# Editing a nanobody against a DUF2383 protein

The target is a DUF2383 domain-containing protein from Alphaproteobacteria.

Target sequence: MDTDILDHLKTLNTSAIDARNGYQEALEDAEGKGLTSLFRDMIALHHGNAEELAGMLLNAGEEADDSGSFMSVVHKTIMSVRSLFDGLDGSVLPGLIDGEKRNLAKYDEAVQASAGAPAIVATLTAQRNKIREKIELMQQQNAAYEAAQT

Starting nanobody binder, numbered sequentially along the chain: QVQLQESGGGLVQAGGSLRLSCAASGRTFILLSMGWFRQAPGKEREFVAAITRRGGTTYDADSVKGRFAISRDNAKNTVYLQMNSLKPEDTAVYYCAARFFGGLPTNENDVDYWGQGTQVTVSS

Predicted starting complex, target first:
């Protein structure tokens, strides 16, 4: 497998894990705000995509990421103080849409780089299509949320 | 779309302190992990510090550990970098960085949004 293709697959694997972890961490903030179902759907989507990408990497003799973006040169400090936080309601939908569109852009680059590997292109295209469908649903939810605010 | 605006840079004597601020637009700030990078003349942009979206965990580069502290105020949509015990090698343009939640802006290629930068100059 081409080194450039492998680099793109690693980027997508890490991005899917990061997205899954983000929705999982924020799930309780979405409770009672009308976003719980969406967050659960996004957790499942990114988890499934991450597992499929990990399988492709392992089959190519590579290591797969399972913890997300983190560098060995960083020092972690856990803070005990929490800010006041009023939860995640529909007003965050534009930001979620923007974040998932940035994930789509990474898929676009990976598909282009994988043009010589049809099986990889097929897998990446299917994953990209699932994300695109969720973006469309988020856009519909955002339109409904904004209409209700008038 | 997130816009990031840094402030608080300037000239300071070695051993001195500065506090950088980064203001973010809109409500999407609470979705973002935030960080600081810096770029000295002739060098690649390097990671300095990061903080999770709720502020519960911070990450620091070894070169600034114990001297710099990242924090955030989600009510003000602002992230801070407190820089103490400044050294001439801390001289750089400092960039605010943000990442869509779940990830951390610890690698330049993982940053989703960049600020314009603010100059910090530490004189010997």
């Amino acid at each position: 497998m081409d080194t450039d293709i492998l680099d793109h697959l690693k980027t997508l694997n890490t991005s899917a894990i990061d997205a899954r972890n983000g929705y999982q961490e924020a799930l309780e903030d979405a409770e009672g705000k009308g976003l719980t179902s969406l967050f659960r759907d996004m957790i499942a989507l990114h988890h499934g995509n991450a597992e499929e990408l990990a399988g492709m990497l392992l089959n190519a003799g590579e290591e797969a990421d399972d913890s997300g973006s983190f560098m060995s040169v960083v020092h972690k400090t856990i803070m005990s103080v929490r800010s006041l936080f009023d939860g995640l309601d529909g007003s965050v939908l534009p930001g979620l849409i923007d974040g998932e569109k940035r994930n789509l852009a990474k898929y676009d680059e990976a598909v282009q780089a994988s043009a010589g590997a049809p099986a990889i292109v097929a897998t990446l295209t299917a994953q990209r299509n699932k994300i695109r469908e969720k973006i469309e649903l988020m856009q519909q939810q955002n339109a409904a949320y904004e209409a209700a605010q008038t | 779309q997130v816009q990031l605006q840094e402030s608080g840079g300037g000239l300071v004597q070695a051993g001195g302190s500065l506090r950088l601020s980064c203001a973010a637009s809109g409500r999407t700030f609470i979705l973002l992990s935030m960080g600081w990078f810096r770029q000295a003349p002739g060098k690649e942009r390097e990671f300095v510090a990061a903080i999770t979206r709720r502020g519960g965990t911070t990450y620091d580069a070894d070169s600034v550990k114990g001297r710099f502290a990242i924090s955030r105020d989600n009510a003000k949509n602002t992230v801070y970098l407190q820089m103490n015990s400044l050294k001439p090698e801390d001289t750089a343009v400092y960039y605010c960085a943000a990442r869509f939640f779940g990830g951390l802006p610890t690698n330049e290629n993982d940053v989703d949004y960049w600020g314009q930068g603010t100059q910090v100059t530490v004189s010997s």

All structures and binding changes here are computed predictions, not lab measurements.

## 1. Do I30G and Y113F improve binding, or are they a liability?

The binder's Ile30 (CDR1) rests against target Phe85 and Leu88, while its Tyr113 (CDR3) hydrogen-bonds to target Asp98.

Result: They're a predicted liability, so the starting design remains the current lead. Neither replacement keeps a steady contact. Lost hydrophobic bulk, the missing hydroxyl or both could be responsible.

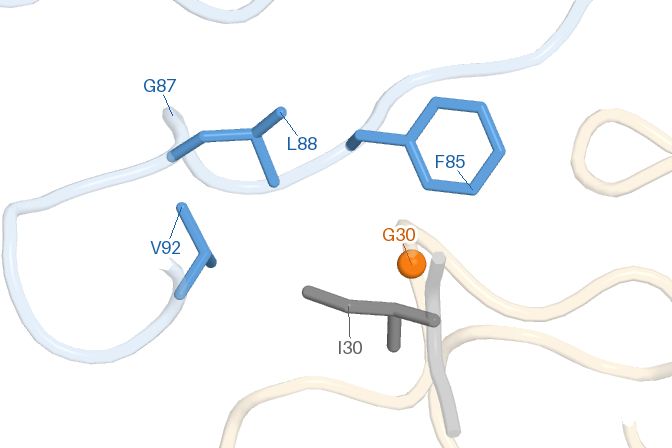
I30G near target Phe85 and Leu88, with the old side chain gray, the new one orange and target residues blue. Each close-up shows one of several predicted models, with close polar atoms joined by dashes; the text counts only contacts that most of the models share.

## 2. Are G56Y and F101Y likely to reinforce the interaction?

Gly56 (CDR2) makes a backbone hydrogen bond with target Met79. Phe101 (CDR3) sits against target Gly22, Tyr23 and Leu96.

Result: No, it is likely undermined, and badly. The mutant has no reliable docked position, so contacts cannot tell us which edit matters.

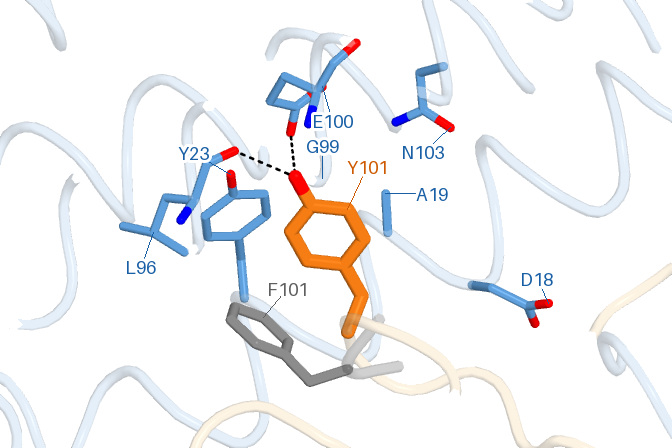
F101Y near target Tyr23, Leu96 and Glu100.

## 3. Should N109S be avoided?

Asn109, in CDR3, has no consistent target contact.

Result: Not necessarily; it's predicted to be neutral and is not kept. Serine also stays clear of the target, which probably explains the indifference.

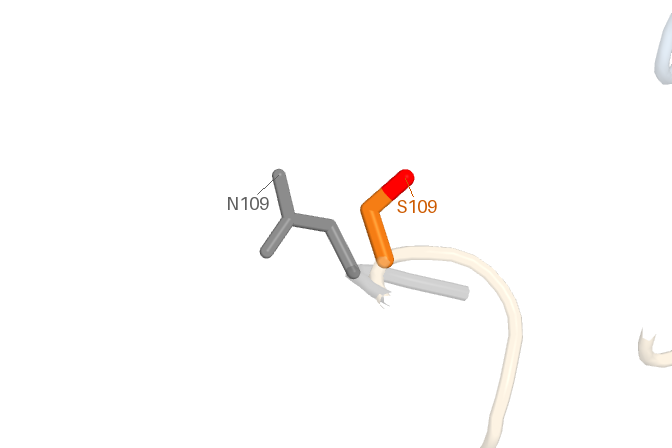
N109S, with no target residue close enough to draw.

## 4. What happens to binding with Y59H?

Tyr59, in CDR2, leans on target Lys76.

Result: Predicted binding deteriorates. Histidine touches target Met71 instead, and CDR2 loses its backbone bonds to target Thr77 and Met79. The larger tyrosine ring may help position this stretch.

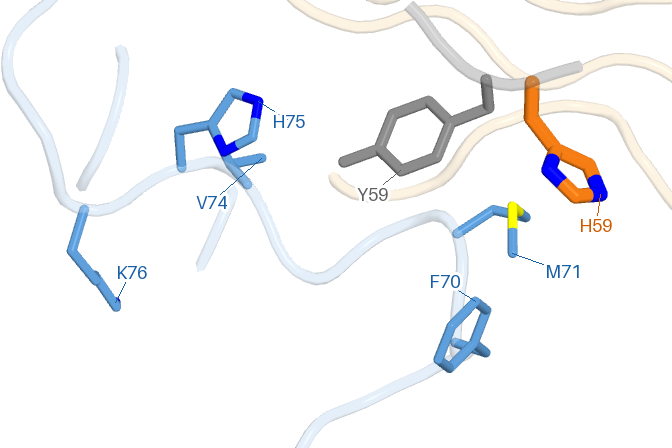
Y59H near target Met71 and Lys76.

## 5. Does R53K improve binding, or is it a liability?

Arg53 (CDR2) forms salt bridges with target Glu25 and Asp29 and touches Ala26 between them.

Result: It's a major predicted liability, leaving no convincing complex. Lysine keeps the charge, so arginine's reach and broad hydrogen-bonding tip probably matter at this acidic patch.

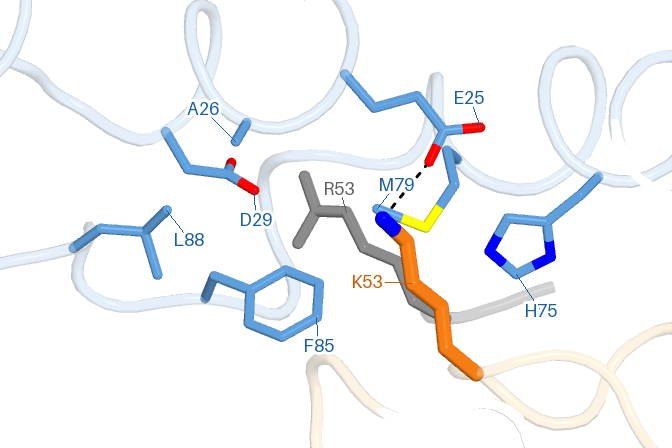
R53K near target Glu25, Ala26 and Asp29.

## 6. Is F101Y alone likely to reinforce the interaction?

This edit adds a hydroxyl to the binder ring lying against target Gly22, Tyr23 and Leu96.

Result: No, it is likely undermined. Tyrosine hydrogen-bonds to target Glu100 and the Leu96 backbone, but the binder's neighboring Phe100 loses Leu96. The new bonds may not repay the disturbed nonpolar packing. The drop is smaller than in mutant 2, suggesting G56Y added harm there.

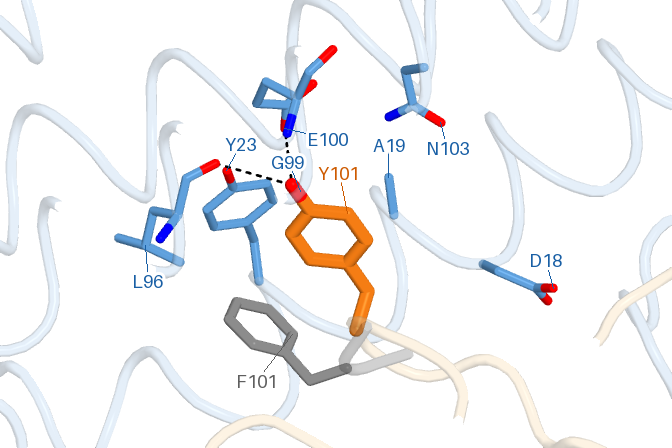
F101Y near target Tyr23, Leu96 and Glu100.

## 7. Should R99I be avoided?

Arg99 (CDR3) pairs with target Asp18 but also lies near the target's positive Lys106.

Result: Not necessarily; predicted binding stays level, and the current lead stands. Isoleucine makes no steady contact. Losing an attraction and a repulsion together may roughly cancel out.

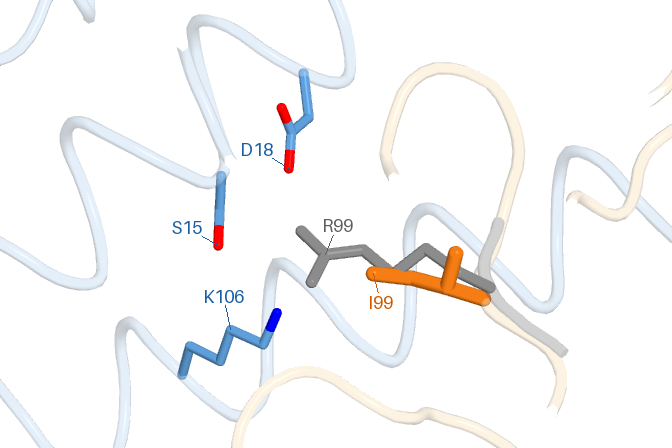
R99I near target Asp18 and Lys106.

## 8. What happens to binding with T57S and F101L?

Thr57 (CDR2) touches target Lys76, and Phe101 (CDR3) meets target Gly22, Tyr23 and Leu96.

Result: Predicted binding deteriorates. Serine loses Lys76, leucine no longer reaches Leu96, and the binder shifts, breaking CDR2's backbone bonds to the target. Both side chains shrink, so either could be loosening the fit.

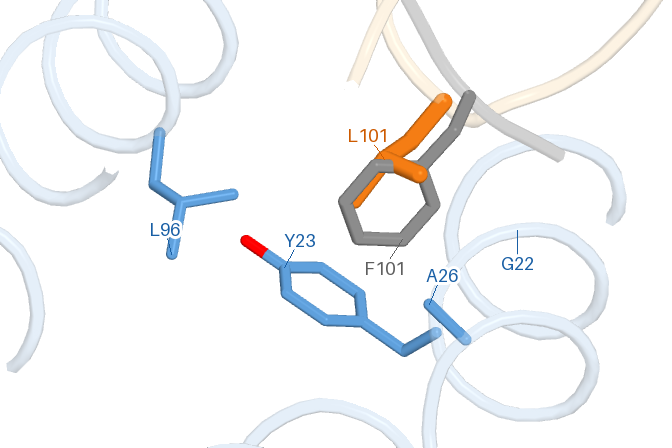
F101L near target Gly22, Tyr23 and Leu96.

## 9. Does L31W improve binding, or is it a liability?

Leu31 (CDR1) nestles against target Val92, Gly95 and Leu96.

Result: It improves predicted binding, and this mutant becomes the current lead. Tryptophan keeps those contacts, reaches target Leu88 and hydrogen-bonds to the Val92 backbone. Its larger ring probably fills this hydrophobic patch better, outweighing the lost salt bridge between binder Arg54 and target Glu28.

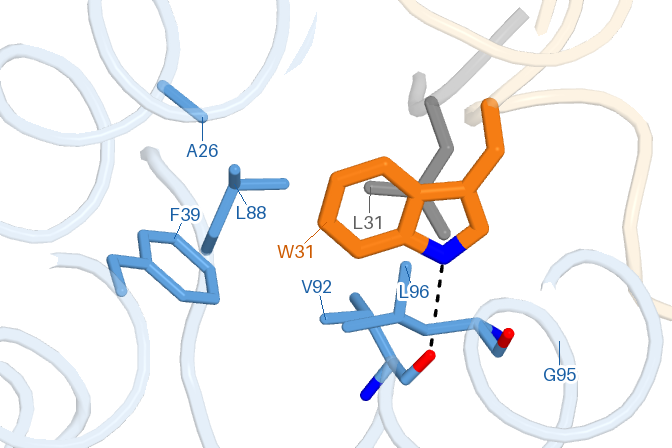
L31W near target Leu88, Val92, Gly95 and Leu96.

## 10. Is R54N likely to reinforce the interaction?

In the current lead, Arg54 (CDR2) forms a salt bridge with target Asp29.

Result: No, it is likely undermined severely. Asparagine touches target Leu84 instead, and several CDR3 contacts disappear. A short, neutral side chain presumably cannot hold the acidic patch.

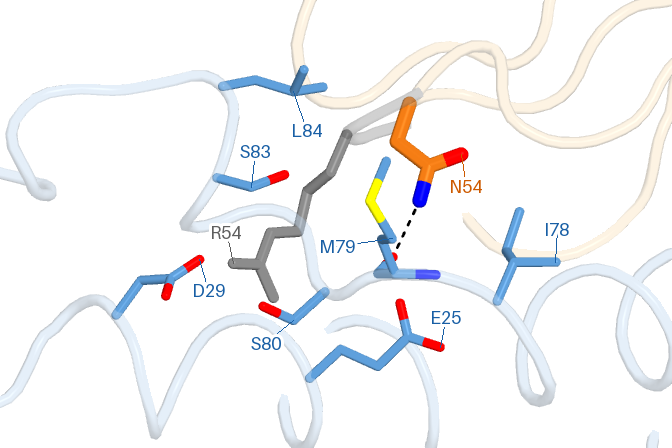
R54N near target Asp29 and Leu84.

## 11. Should T52N be avoided?

Thr52, in CDR2, makes no lasting contact with the target.

Result: In this design, yes; predicted binding drops sharply. Asparagine makes no steady contact either, but the binder moves and CDR2 releases target Lys76, Thr77 and Met79. The effect may be indirect, through the loop's shape.

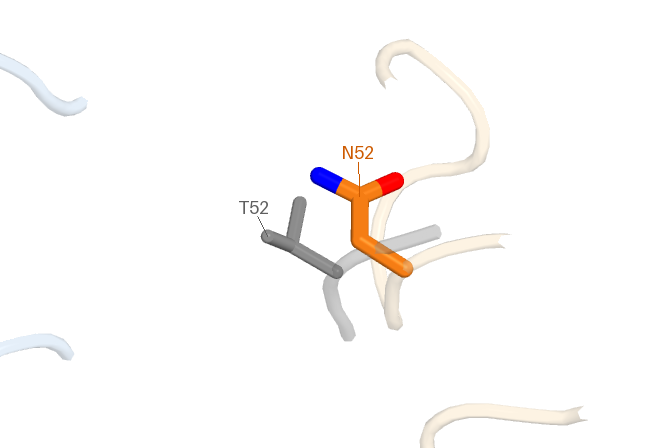
T52N, with no target residue close enough to draw.

## 12. What happens to binding with G55N and G56P?

In CDR2, Gly55 only grazes target Met79, while Gly56 bonds to that residue's backbone.

Result: Predicted binding deteriorates. Neither replacement holds the target, the binder shifts, and its Trp31 loses the bond to target Val92. Proline lacks a backbone NH and both edits restrict a flexible turn, so either could contribute.

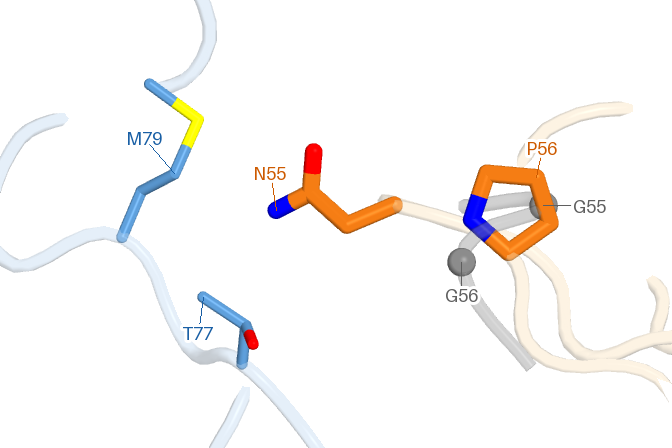
G56P and G55N near target Thr77 and Met79, with the old binder laid onto the new pose.

## 13. Do T52N and G55D improve binding, or are they a liability?

Both edits fall in CDR2, where Thr52 has no steady target contact and Gly55 just brushes target Met79.

Result: They improve predicted binding, and both join L31W in the current lead. Neither new residue steadily touches the target, but the binder settles differently. Its Trp31 gains target Ala26 while losing the Val92 hydrogen bond, and its Arg54 regains target Glu28.

Since T52N alone did badly, G55D makes the difference in that background, though it is untested by itself. The pair may reshape the loop; direct contacts don't explain the gain.

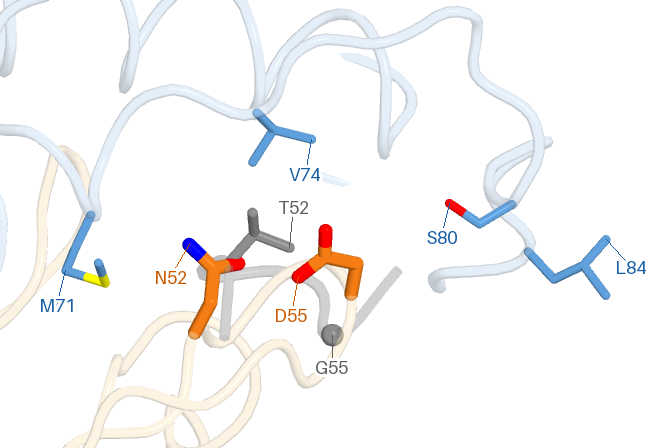
G55D and T52N near target Met71, Val74, Ser80 and Leu84.

## 14. Are R53K and G102Y likely to reinforce the interaction?

Arg53 (CDR2) now pairs with target Asp29, and Gly102 (CDR3) lightly touches target Asp18 and Gly22.

Result: No, it is likely undermined by a wide margin. Lysine switches to target Glu25, and tyrosine adds packing and hydrogen bonds, including one to target Asn103. But the binder shifts and its Arg54 loses target Glu28. R53K is suspect after mutant 5, though tyrosine's bulk may also displace the binder.

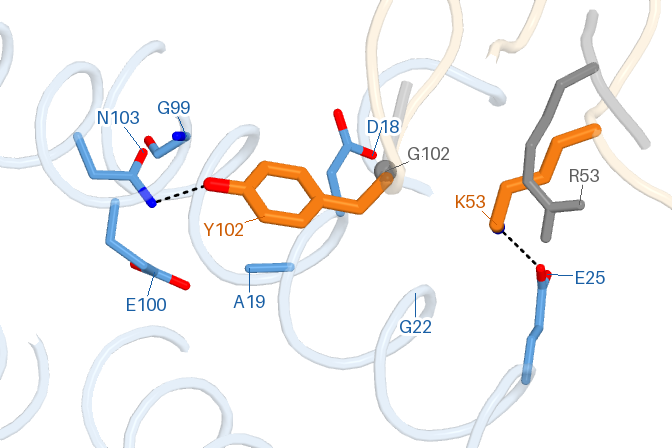
G102Y and R53K near target Asp18, Glu25 and Asn103.

## 15. Should N52M and R54K be avoided?

In CDR2, Asn52 has no steady contact, while Arg54 lies along target Glu25 and forms salt bridges with Glu28 and Asp29.

Result: As a pair, yes; predicted binding falls steeply. Methionine gains no contact, and lysine touches Glu25 without keeping the salt bridges. Their loss is a plausible cause, but position 52 has also shown indirect effects.

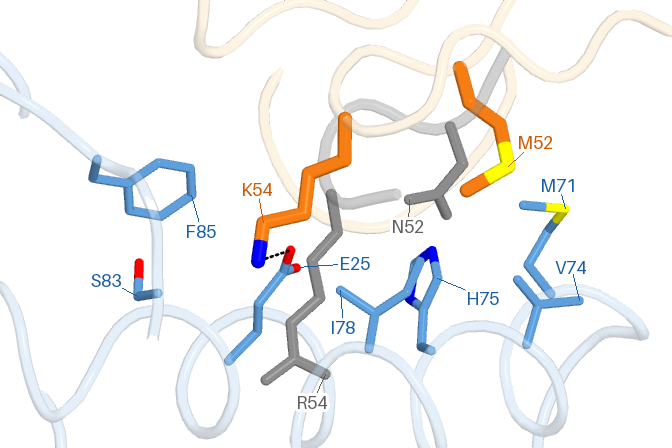
R54K and N52M near target Glu25, Met71 and Val74.

## 16. What happens to binding with Y113F alone?

Tyr113 (CDR3) both rests on and hydrogen-bonds to target Asp98.

Result: Predicted binding deteriorates greatly. Phenylalanine only skims target Arg102, the binder moves, and its Arg53 loses target Asp29. Only a hydroxyl is removed, so the Asp98 bond probably helps fix the binder's orientation.

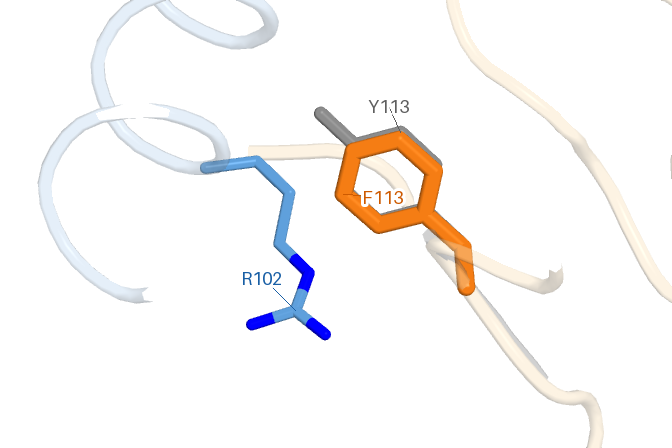
Y113F near target Arg102, with the old binder laid onto the new pose.

## 17. Does D112S improve binding, or is it a liability?

Asp112 (CDR3) forms a salt bridge with target Arg102.

Result: It's a severe predicted liability, with no dependable binding arrangement. Neutral serine cannot replace the charge pair, and may leave the binder's nearby Arg99 more exposed to repulsion from target Arg102.

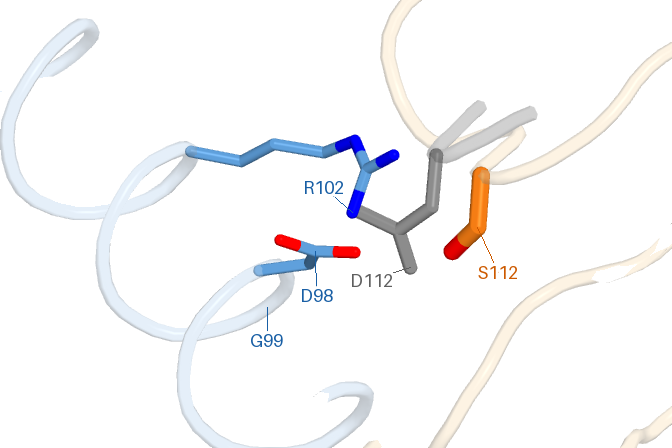
D112S near target Asp98, Gly99 and Arg102.

## What this target wants from a binder

The best design is mutant 13, carrying L31W, T52N and G55D. Its interface is confidently modelled, and its predicted binding is far better than the starting design's.

Final sequence: QVQLQESGGGLVQAGGSLRLSCAASGRTFIWLSMGWFRQAPGKEREFVAAINRRDGTTYDADSVKGRFAISRDNAKNTVYLQMNSLKPEDTAVYYCAARFFGGLPTNENDVDYWGQGTQVTVSS

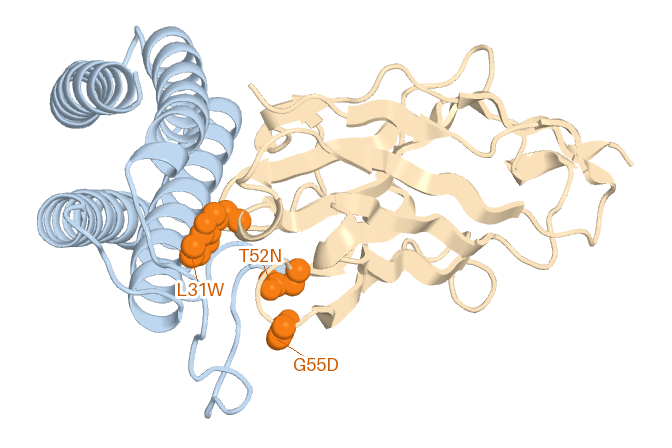
The whole final complex, with the target pale blue, the binder pale orange and side chains that differ from the start as orange spheres.

The predictions favor large nonpolar side chains on the target's hydrophobic surface. Binder Trp31 covers target Ala26, Ala30, Phe85, Leu88 and Val92, with binder Ile30 also on Phe85. Binder Phe100 and Phe101 share target Leu96, and tyrosine at 101 fares worse despite extra hydrogen bonds.

Around that core, they favor well-matched polar groups: arginines at binder positions 53 and 54 for the target's acidic Glu25, Glu28 and Asp29, aspartate at 112 for target Arg102, and tyrosine at 113 for target Asp98. Binder positions 99 and 109 tolerated the edits tried in the starting design.

The predictions argue against swapping either CDR2 arginine for a shorter residue, even lysine, and against removing the binder's Asp112 charge or Tyr113 hydroxyl. They also disfavor histidine at 59 and the mutants tried that replace Gly56. Finally, they favor keeping the binder's Asn52 and Asp55 together, since Asn52 without its partner is predicted to bind much worse.